Designing a small binder for a lipoyl-binding domain-containing protein

The target, a lipoyl-binding domain-containing protein from Thermotogota, or possibly one domain of it, has this sequence: MLKKFKVKVNGKEYIVEVEELHETKTEAISTPKSQMTTTPSSKPVAEKTAVEKAEKKGTSPAGGSLVAPMTGIILEVFVSPGDHVNQGDKVVIMEAMKMENSVLSDRDGIVKEVLIKKGDNINAGDVMITFE

The starting design is a 78-residue minibinder: SNFLYVEGGTFYFDFDAEKIRREFKDPEEAIREMERRRRMLNRRMQKYVKGPKAQAIMFKILQDMQRIIEEERRRANN

Here is the predicted structure of the unmutated complex.
């Protein structure tokens, strides 16, 4: 039974643990996570610092939210408000890094709002789905 | 080349662009092999990775590999 991946990319080592879904309180965060995974040098972030006036879309969701794991374009959305999802269910496919990437729900819950649609450009960290 | 193996419940995978470039005479062939290995790794990880923290690391790995492949392609095209 596979328990983890150890991947080296030009000498940099990553650890991906397969059993994250259990509530194993692990500190097995892979290699310390170095807390900051260096974002791959794109430069989009620079513009966010100056002016965040709460001109945000929607309020803090009461049931939590699912955010984009990376910048890219939404290819498909599989959920609608009112749908029930389980942790690990595929909710979005997006194009990034020249490949299609499945984005999974990080929780069980009922979808409250879906803030994205097919064709949208989205940035890493943007809220895609909120839960009740 | 022995870039992947499984032992003791751990899947080991080593992506070394310089080594791949030296193993293939044709730069385009080396780049295709890098892309093939990246797709292979992605397919294997998607089969097992279900949690959001693990998925985030998976995406970062794939992103780093893609950046390296693009750099190699630019070098090959000049």
């Amino acid at each position: 039974m596979l328990k983890k991946f150890k991947v080296k990319v030009n000498g940099k080592e990553y650890i991906v643990e397969v059993e994250e879904l259990h509530e194993t309180k692990t500190e097995a965060i892979s290699t310390p996570k170095s807390q900051m995974t260096t974002t791959p040098s794109s430069k989009p972030v620079a513009e966010k610092t100056a002016v965040e006036k709460a001109e945000k879309k929607g309020t803090s969701p009461a049931g939590g939210s699912l955010v984009a794991p990376m910048t890219g374009i939404i290819l498909e959305v599989f959920v609608s408000p009112g749908d029930h999802v389980n942790q690990g269910d595929k909710v979005v496919i997006m194009e990034a890094m020249k490949m299609e990437n499945s984005v999974l729900s990080d929780r069980d819950g009922i979808v409250k709002e879906v803030l994205i649609k097919k064709g949208d450009n989205i940035n890493a960290g943007d809220v895609m789905i909120t839960f009740e | 080349s022995n870039f992947l193996y499984v032992e003791g419940g751990t899947f080991y995978f080593d992506f070394d662009a310089e080594k791949i470039r030296r193993e293939f005479k044709d730069p385009e062939e080396a780049i295709r092999e890098m892309e093939r290995r990246r797709r292979m790794l992605n397919r294997r990880m998607q089969k097992y990775v279900k949690g959001p923290k693990a998925q985030a690391i998976m995406f970062k790995i794939l992103q780093d590999m893609q950046r390296i492949i693009e750099e190699e392609r630019r070098r090959a095209n000049n």

The binder's second strand pairs backbone to backbone with the target's K4, K6 and K8. Its second and third helices cover target F5, V7, V9, Y14 and V16 and reach another patch around M97 and M99. All structures and binding outcomes here rest on computation, not measurement. Each mutant is built on and compared with the current lead, initially the starting design.

Problem: Is binding impaired by G9→I/I68→L?

Solution: Yes, it is predicted to be severely impaired, and the lead stands. Binder G9, in the loop before the second strand, makes backbone hydrogen bonds with target K3 and K4, while I68 in the third helix touches target N10. The mutant yields no reliable bound structure, so its contacts cannot show which replacement is responsible.

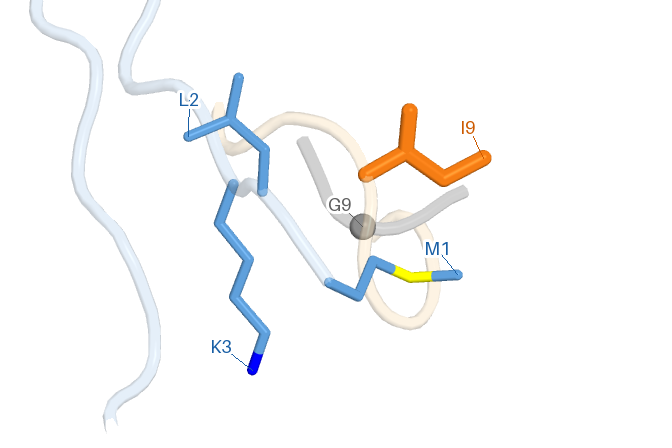
G9→I is shown near target M1, L2 and K3, with the old residue gray, the new one orange and the target blue. Each close-up shows one of several predicted models, with close polar atoms joined by dashes; the description keeps to bonds found in a majority of the models.

Problem: Does M45→A/I61→F strengthen binding to the target?

Solution: No, predicted binding gets much weaker, and neither replacement is kept. Binder M45 in the second helix rests on target F5, and I61 in the third meets target V7 and Y14. The mutant cannot be placed with confidence. Alanine may leave a hollow, or phenylalanine may crowd the hydrophobic surface, but their effects are not separated.

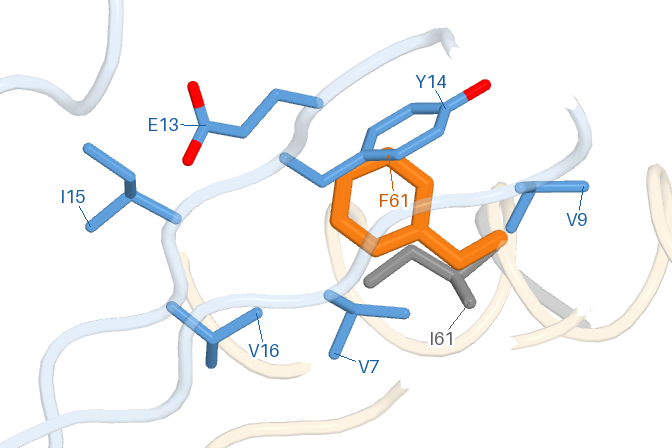
I61→F is overlaid on the earlier pose beside target V7, V9 and Y14.

Problem: Does Q55→N/I57→L weaken the interaction?

Solution: No, the modelled interaction is essentially unaffected, and the lead stays. In the third helix, binder Q55 hydrogen-bonds to the target's S102 backbone and touches L104, whereas the shorter asparagine holds no consistent contact. Leucine at 57 meets target Y14 and V16 just as isoleucine does. Binder V49 gains contact with target F5 and V16, perhaps offsetting the losses.

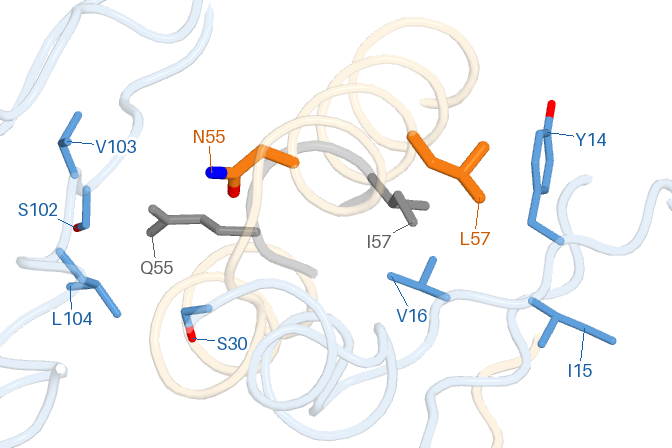
Q55→N/I57→L is shown with target Y14, V16, S102 and L104.

Problem: How would you characterise the impact of Q63→M on the bound state?

Solution: The bound state is predicted to be about as stable, so Q63 remains. Both side chains lie against target M97 from the third helix, suggesting that this contact gains little from a more hydrophobic partner.

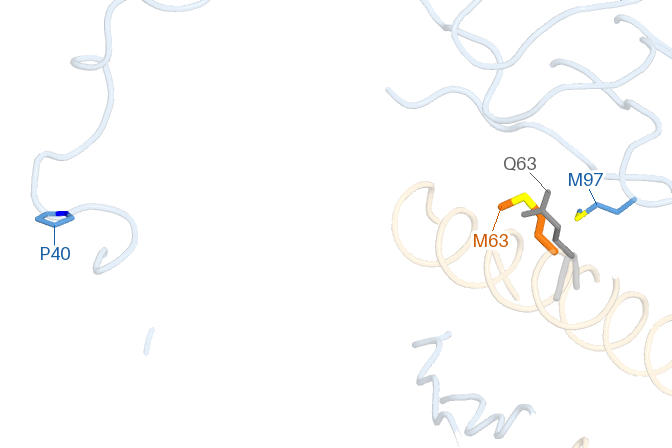
Q63→M is shown beside target P40 and M97.

Problem: Is Y12→E/V49→I likely to make the binder stickier?

Solution: No, predicted binding is about the same, and the pair is dropped. Glutamate at binder strand position 12 contacts target K6 as tyrosine does, but forms no salt bridge despite the opposite charges. In the loop between the last two helices, V49 only grazes target F5 and V16, while the larger isoleucine settles against both. Binder I57 meanwhile loses target Y14.

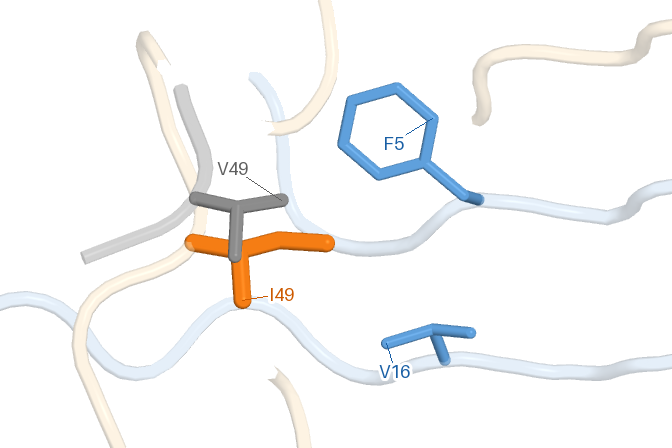
V49→I from the double mutant is shown with target F5 and V16.

Problem: Is the V49→I mutant a stronger binder than the current lead, or a weaker one?

Solution: Neither; it is predicted to bind equivalently, and V49 stays. Isoleucine again makes fuller contact with target F5 and V16, evidently without benefit. This also suggests that Y12→E has little effect in the preceding pair.

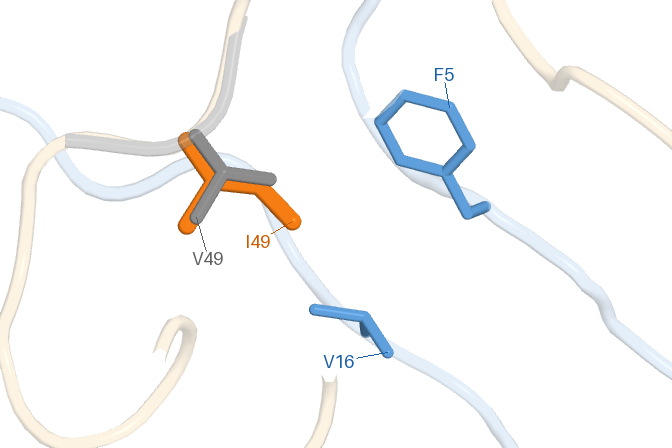
V49→I alone is shown with target F5 and V16.

Problem: Is binding impaired by Y12→F?

Solution: No, it is preserved in the prediction, and the lead is unchanged. The binder's ring still lies against target K6, so the hydroxyl appears dispensable. Glutamate keeps this contact too, pointing to a tolerant position.

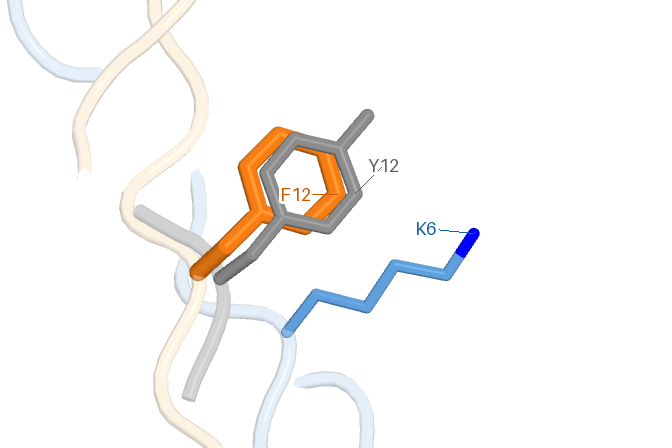
Y12→F is shown beside target K6.

Problem: Does T10→W/F11→Q strengthen binding?

Solution: No, computed binding gets weaker, and both are discarded. On the binder's pairing strand, T10 touches target K4 and K6, and tryptophan adds F5 and I15. Glutamine at 11 retains phenylalanine's backbone bonds to target K4 and K6 and its contacts with L2 and F5. A polar amide may suit those oily neighbours poorly, though either replacement could cause the decline.

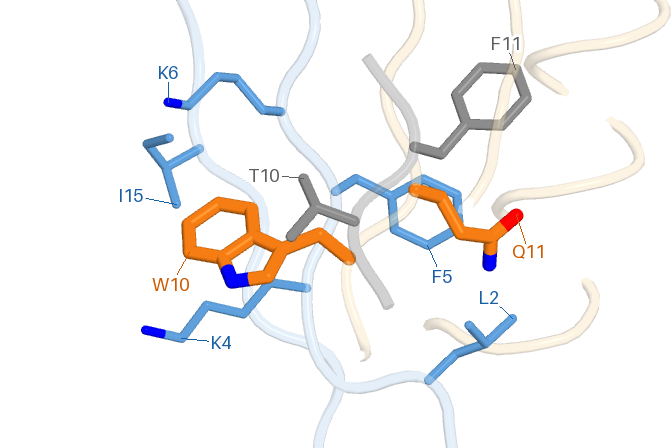
T10→W/F11→Q is shown among target L2, K4, F5, K6 and I15.

Problem: Does I57→L/Q66→H weaken the interaction?

Solution: No, the predicted interaction tightens, and this mutant becomes the current lead. In the third helix, position 57 keeps target V16 but loses Y14, while histidine at 66 adds target K98 to glutamine's contact with M97. Binder Q55 loses its bond to the target's S102 backbone. Histidine's wider contact may help, but neither replacement is tested alone.

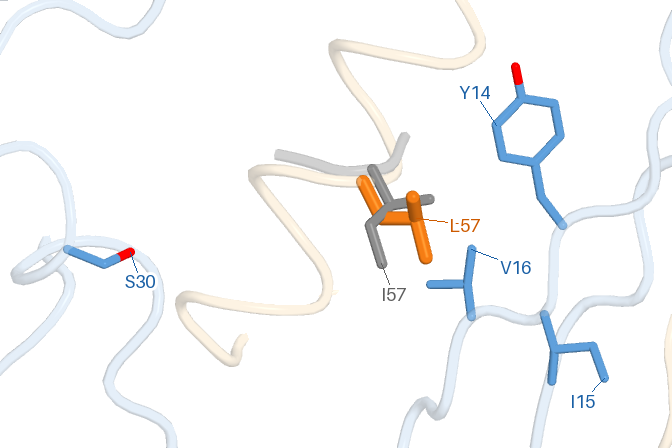
I57→L is shown near target Y14, I15 and V16.

Problem: How does G9→Y/R38→P affect the bound state?

Solution: The modelled bound state is stabilised, and both replacements join the lead. Binder Y9 only brushes target K4, without glycine's backbone bonds. In the second helix, R38 hydrogen-bonds to the target's M97 backbone and touches M99, whereas proline just skims M99. Binder M45 gains target V16, but other contacts vanish, including binder H66 with target K98. The contacts do not explain the gain. They do show that position 9 can do without glycine.

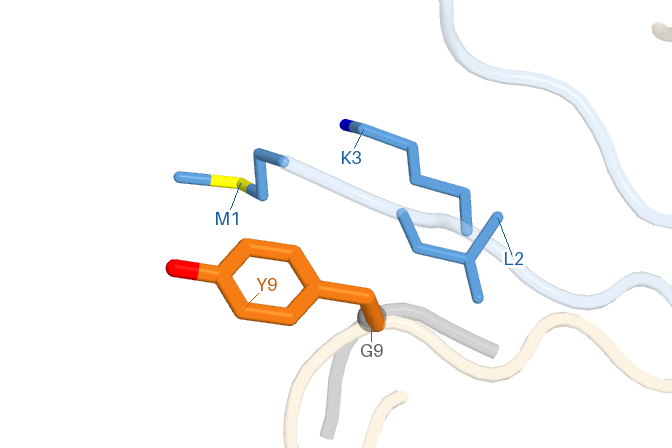
G9→Y is shown near target M1, L2 and K3.

Problem: Is P52→N likely to make the binder stickier?

Solution: No, it is predicted to be less sticky, so P52 stays. Near the start of the third helix, this proline touches target Q87 and D106, and asparagine keeps only D106. The rigid ring plausibly supplies both a contact surface and a well-defined helix start.

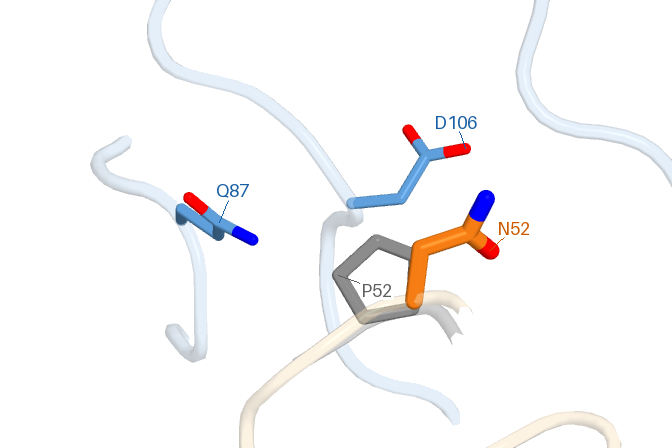
P52→N is shown with target Q87 and D106.

Problem: Is the F11→L mutant a stronger binder than the current lead, or a weaker one?

Solution: It is a stronger one by prediction, and it takes the lead. Leucine preserves the strand's backbone bonds to target K4 and K6, and touches both L2 and F5 where the lead's phenylalanine reaches only F5. Binder V6 gains target L2, T10 regains target K4, and Y9 bonds to the target's K3 backbone, although binder D14 and M45 lose target K8 and V16 respectively. A smaller hydrophobic side chain seems to let this end of the strand sit closer.

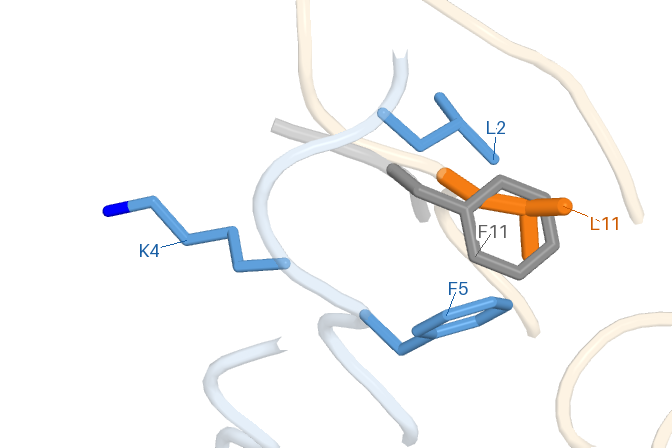
F11→L is shown with target L2, K4 and F5.

Problem: Is binding impaired by T10→W?

Solution: Yes, predicted binding is impaired, and T10 is retained. Tryptophan again adds target F5 and I15 to threonine's K4 and K6. However, binder Y9 and L11 lose their backbone bonds to target K3 and K4, and L11 leaves target L2. The bulky ring may gain its own contacts at the expense of strand pairing.

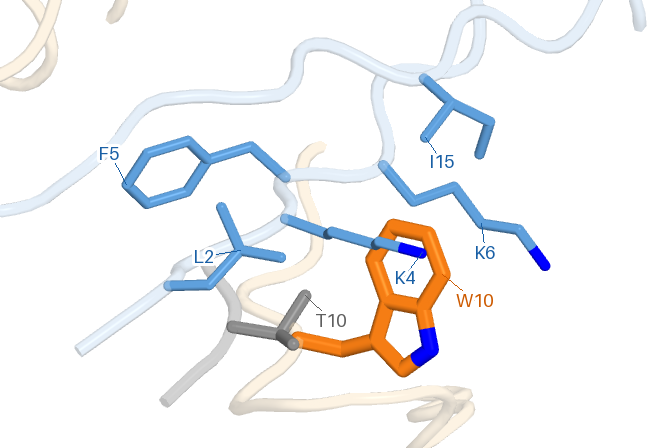
T10→W is shown among target K4, F5, K6 and I15.

Problem: Does N42→D/H66→Y strengthen binding?

Solution: No, modelled binding gets far weaker, and the lead holds. Binder N42 in the second helix touches target M99 and hydrogen-bonds to the E100 backbone, but aspartate merely grazes target M70. The binder shifts, and position 66 trades target M97 for V67, P69, A124 and G125. The salt bridge from binder E35 to target K98 breaks, and binder P38 and R39 leave target M99. Aspartate lacks asparagine's hydrogen-bond donor and tyrosine needs more room than histidine, so either could drive the shift.

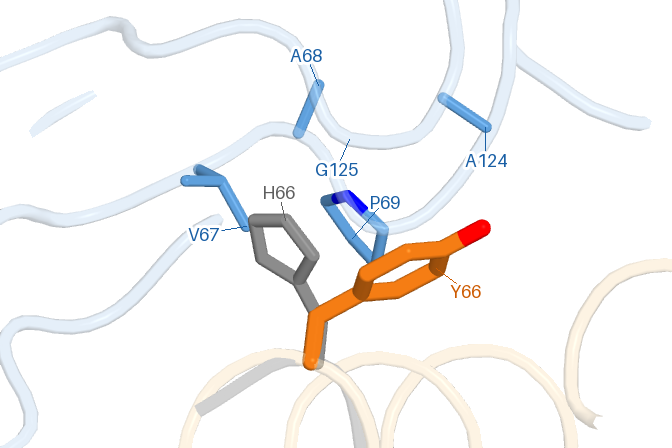
H66→Y is shown with target V67, P69, A124 and G125, the old binder overlaid on the new pose.

Problem: Does Q55→M weaken the interaction?

Solution: Yes, it weakens the predicted interaction, so Q55 stays. In this lead, glutamine touches target L104 and hydrogen-bonds to its backbone, while methionine keeps only the touch. Binder Q46 gains target S102 as P38 loses target M99. The missing bond may matter here, although the earlier Q55→N mutant loses its contacts at this position with no net cost.

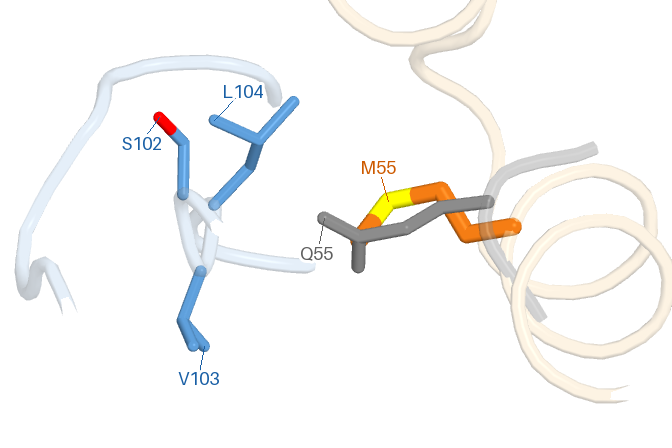
Q55→M is shown beside target S102, V103 and L104.

Problem: What is the impact of R73→T on the bound state?

Solution: The computed bound state is essentially unaltered, and R73 remains. Late in the third helix, this arginine sits near the likewise positive target K98. Threonine has no lasting target contact, and binder Q46 gains target S102. Any repulsion is probably too mild to matter.

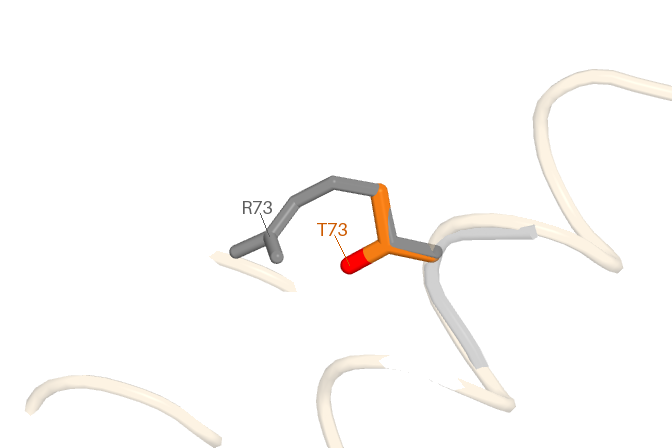
R73→T is shown with the old binder overlaid on the new pose and no target residue close enough to draw.

The best design carries G9→Y/F11→L/R38→P/I57→L/Q66→H and is predicted to bind far better than the start: SNFLYVEGYTLYFDFDAEKIRREFKDPEEAIREMERRPRMLNRRMQKYVKGPKAQALMFKILQDMHRIIEEERRRANN

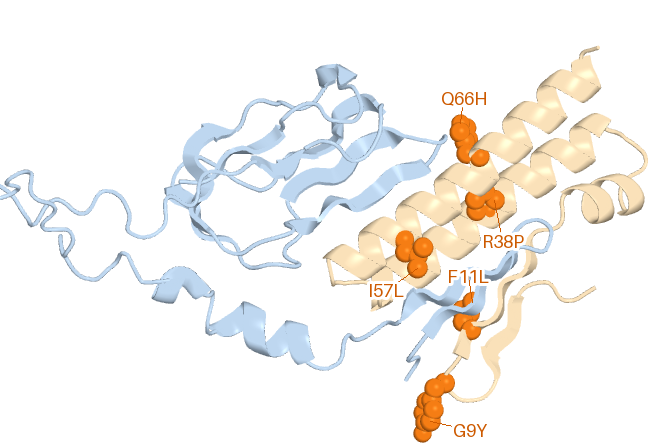
The final complex has the target pale blue, the binder pale orange and the side chains that differ from the start as orange spheres.

For this target, the predictions favor an unbroken backbone pairing between binder positions 9 to 15 and target K3 to N10. Along it they favor a compact threonine at 10 and leucine at 11 against target L2 and F5, while position 12 is permissive. In the models, hydrophobic binder L41, M45, Y48, L57, I61 and M65 cover target F5, V7, V9, Y14 and V16. On the other patch, binder L62 and H66 meet target M97, and E35 pairs with target K98. Binder N42 and Q55 offer amides to the target's backbone, and proline is favored over asparagine at 52.

The predictions argue against tryptophan at 10, methionine at 55, and the pairs G9→I/I68→L, M45→A/I61→F and N42→D/H66→Y, whose individual effects are unresolved. Extra hydrophobicity at 49 or 63 and removal of the charge at 73 bring no predicted gain. Above all, they favor side chains that fit without disturbing the strand pairing or the pose.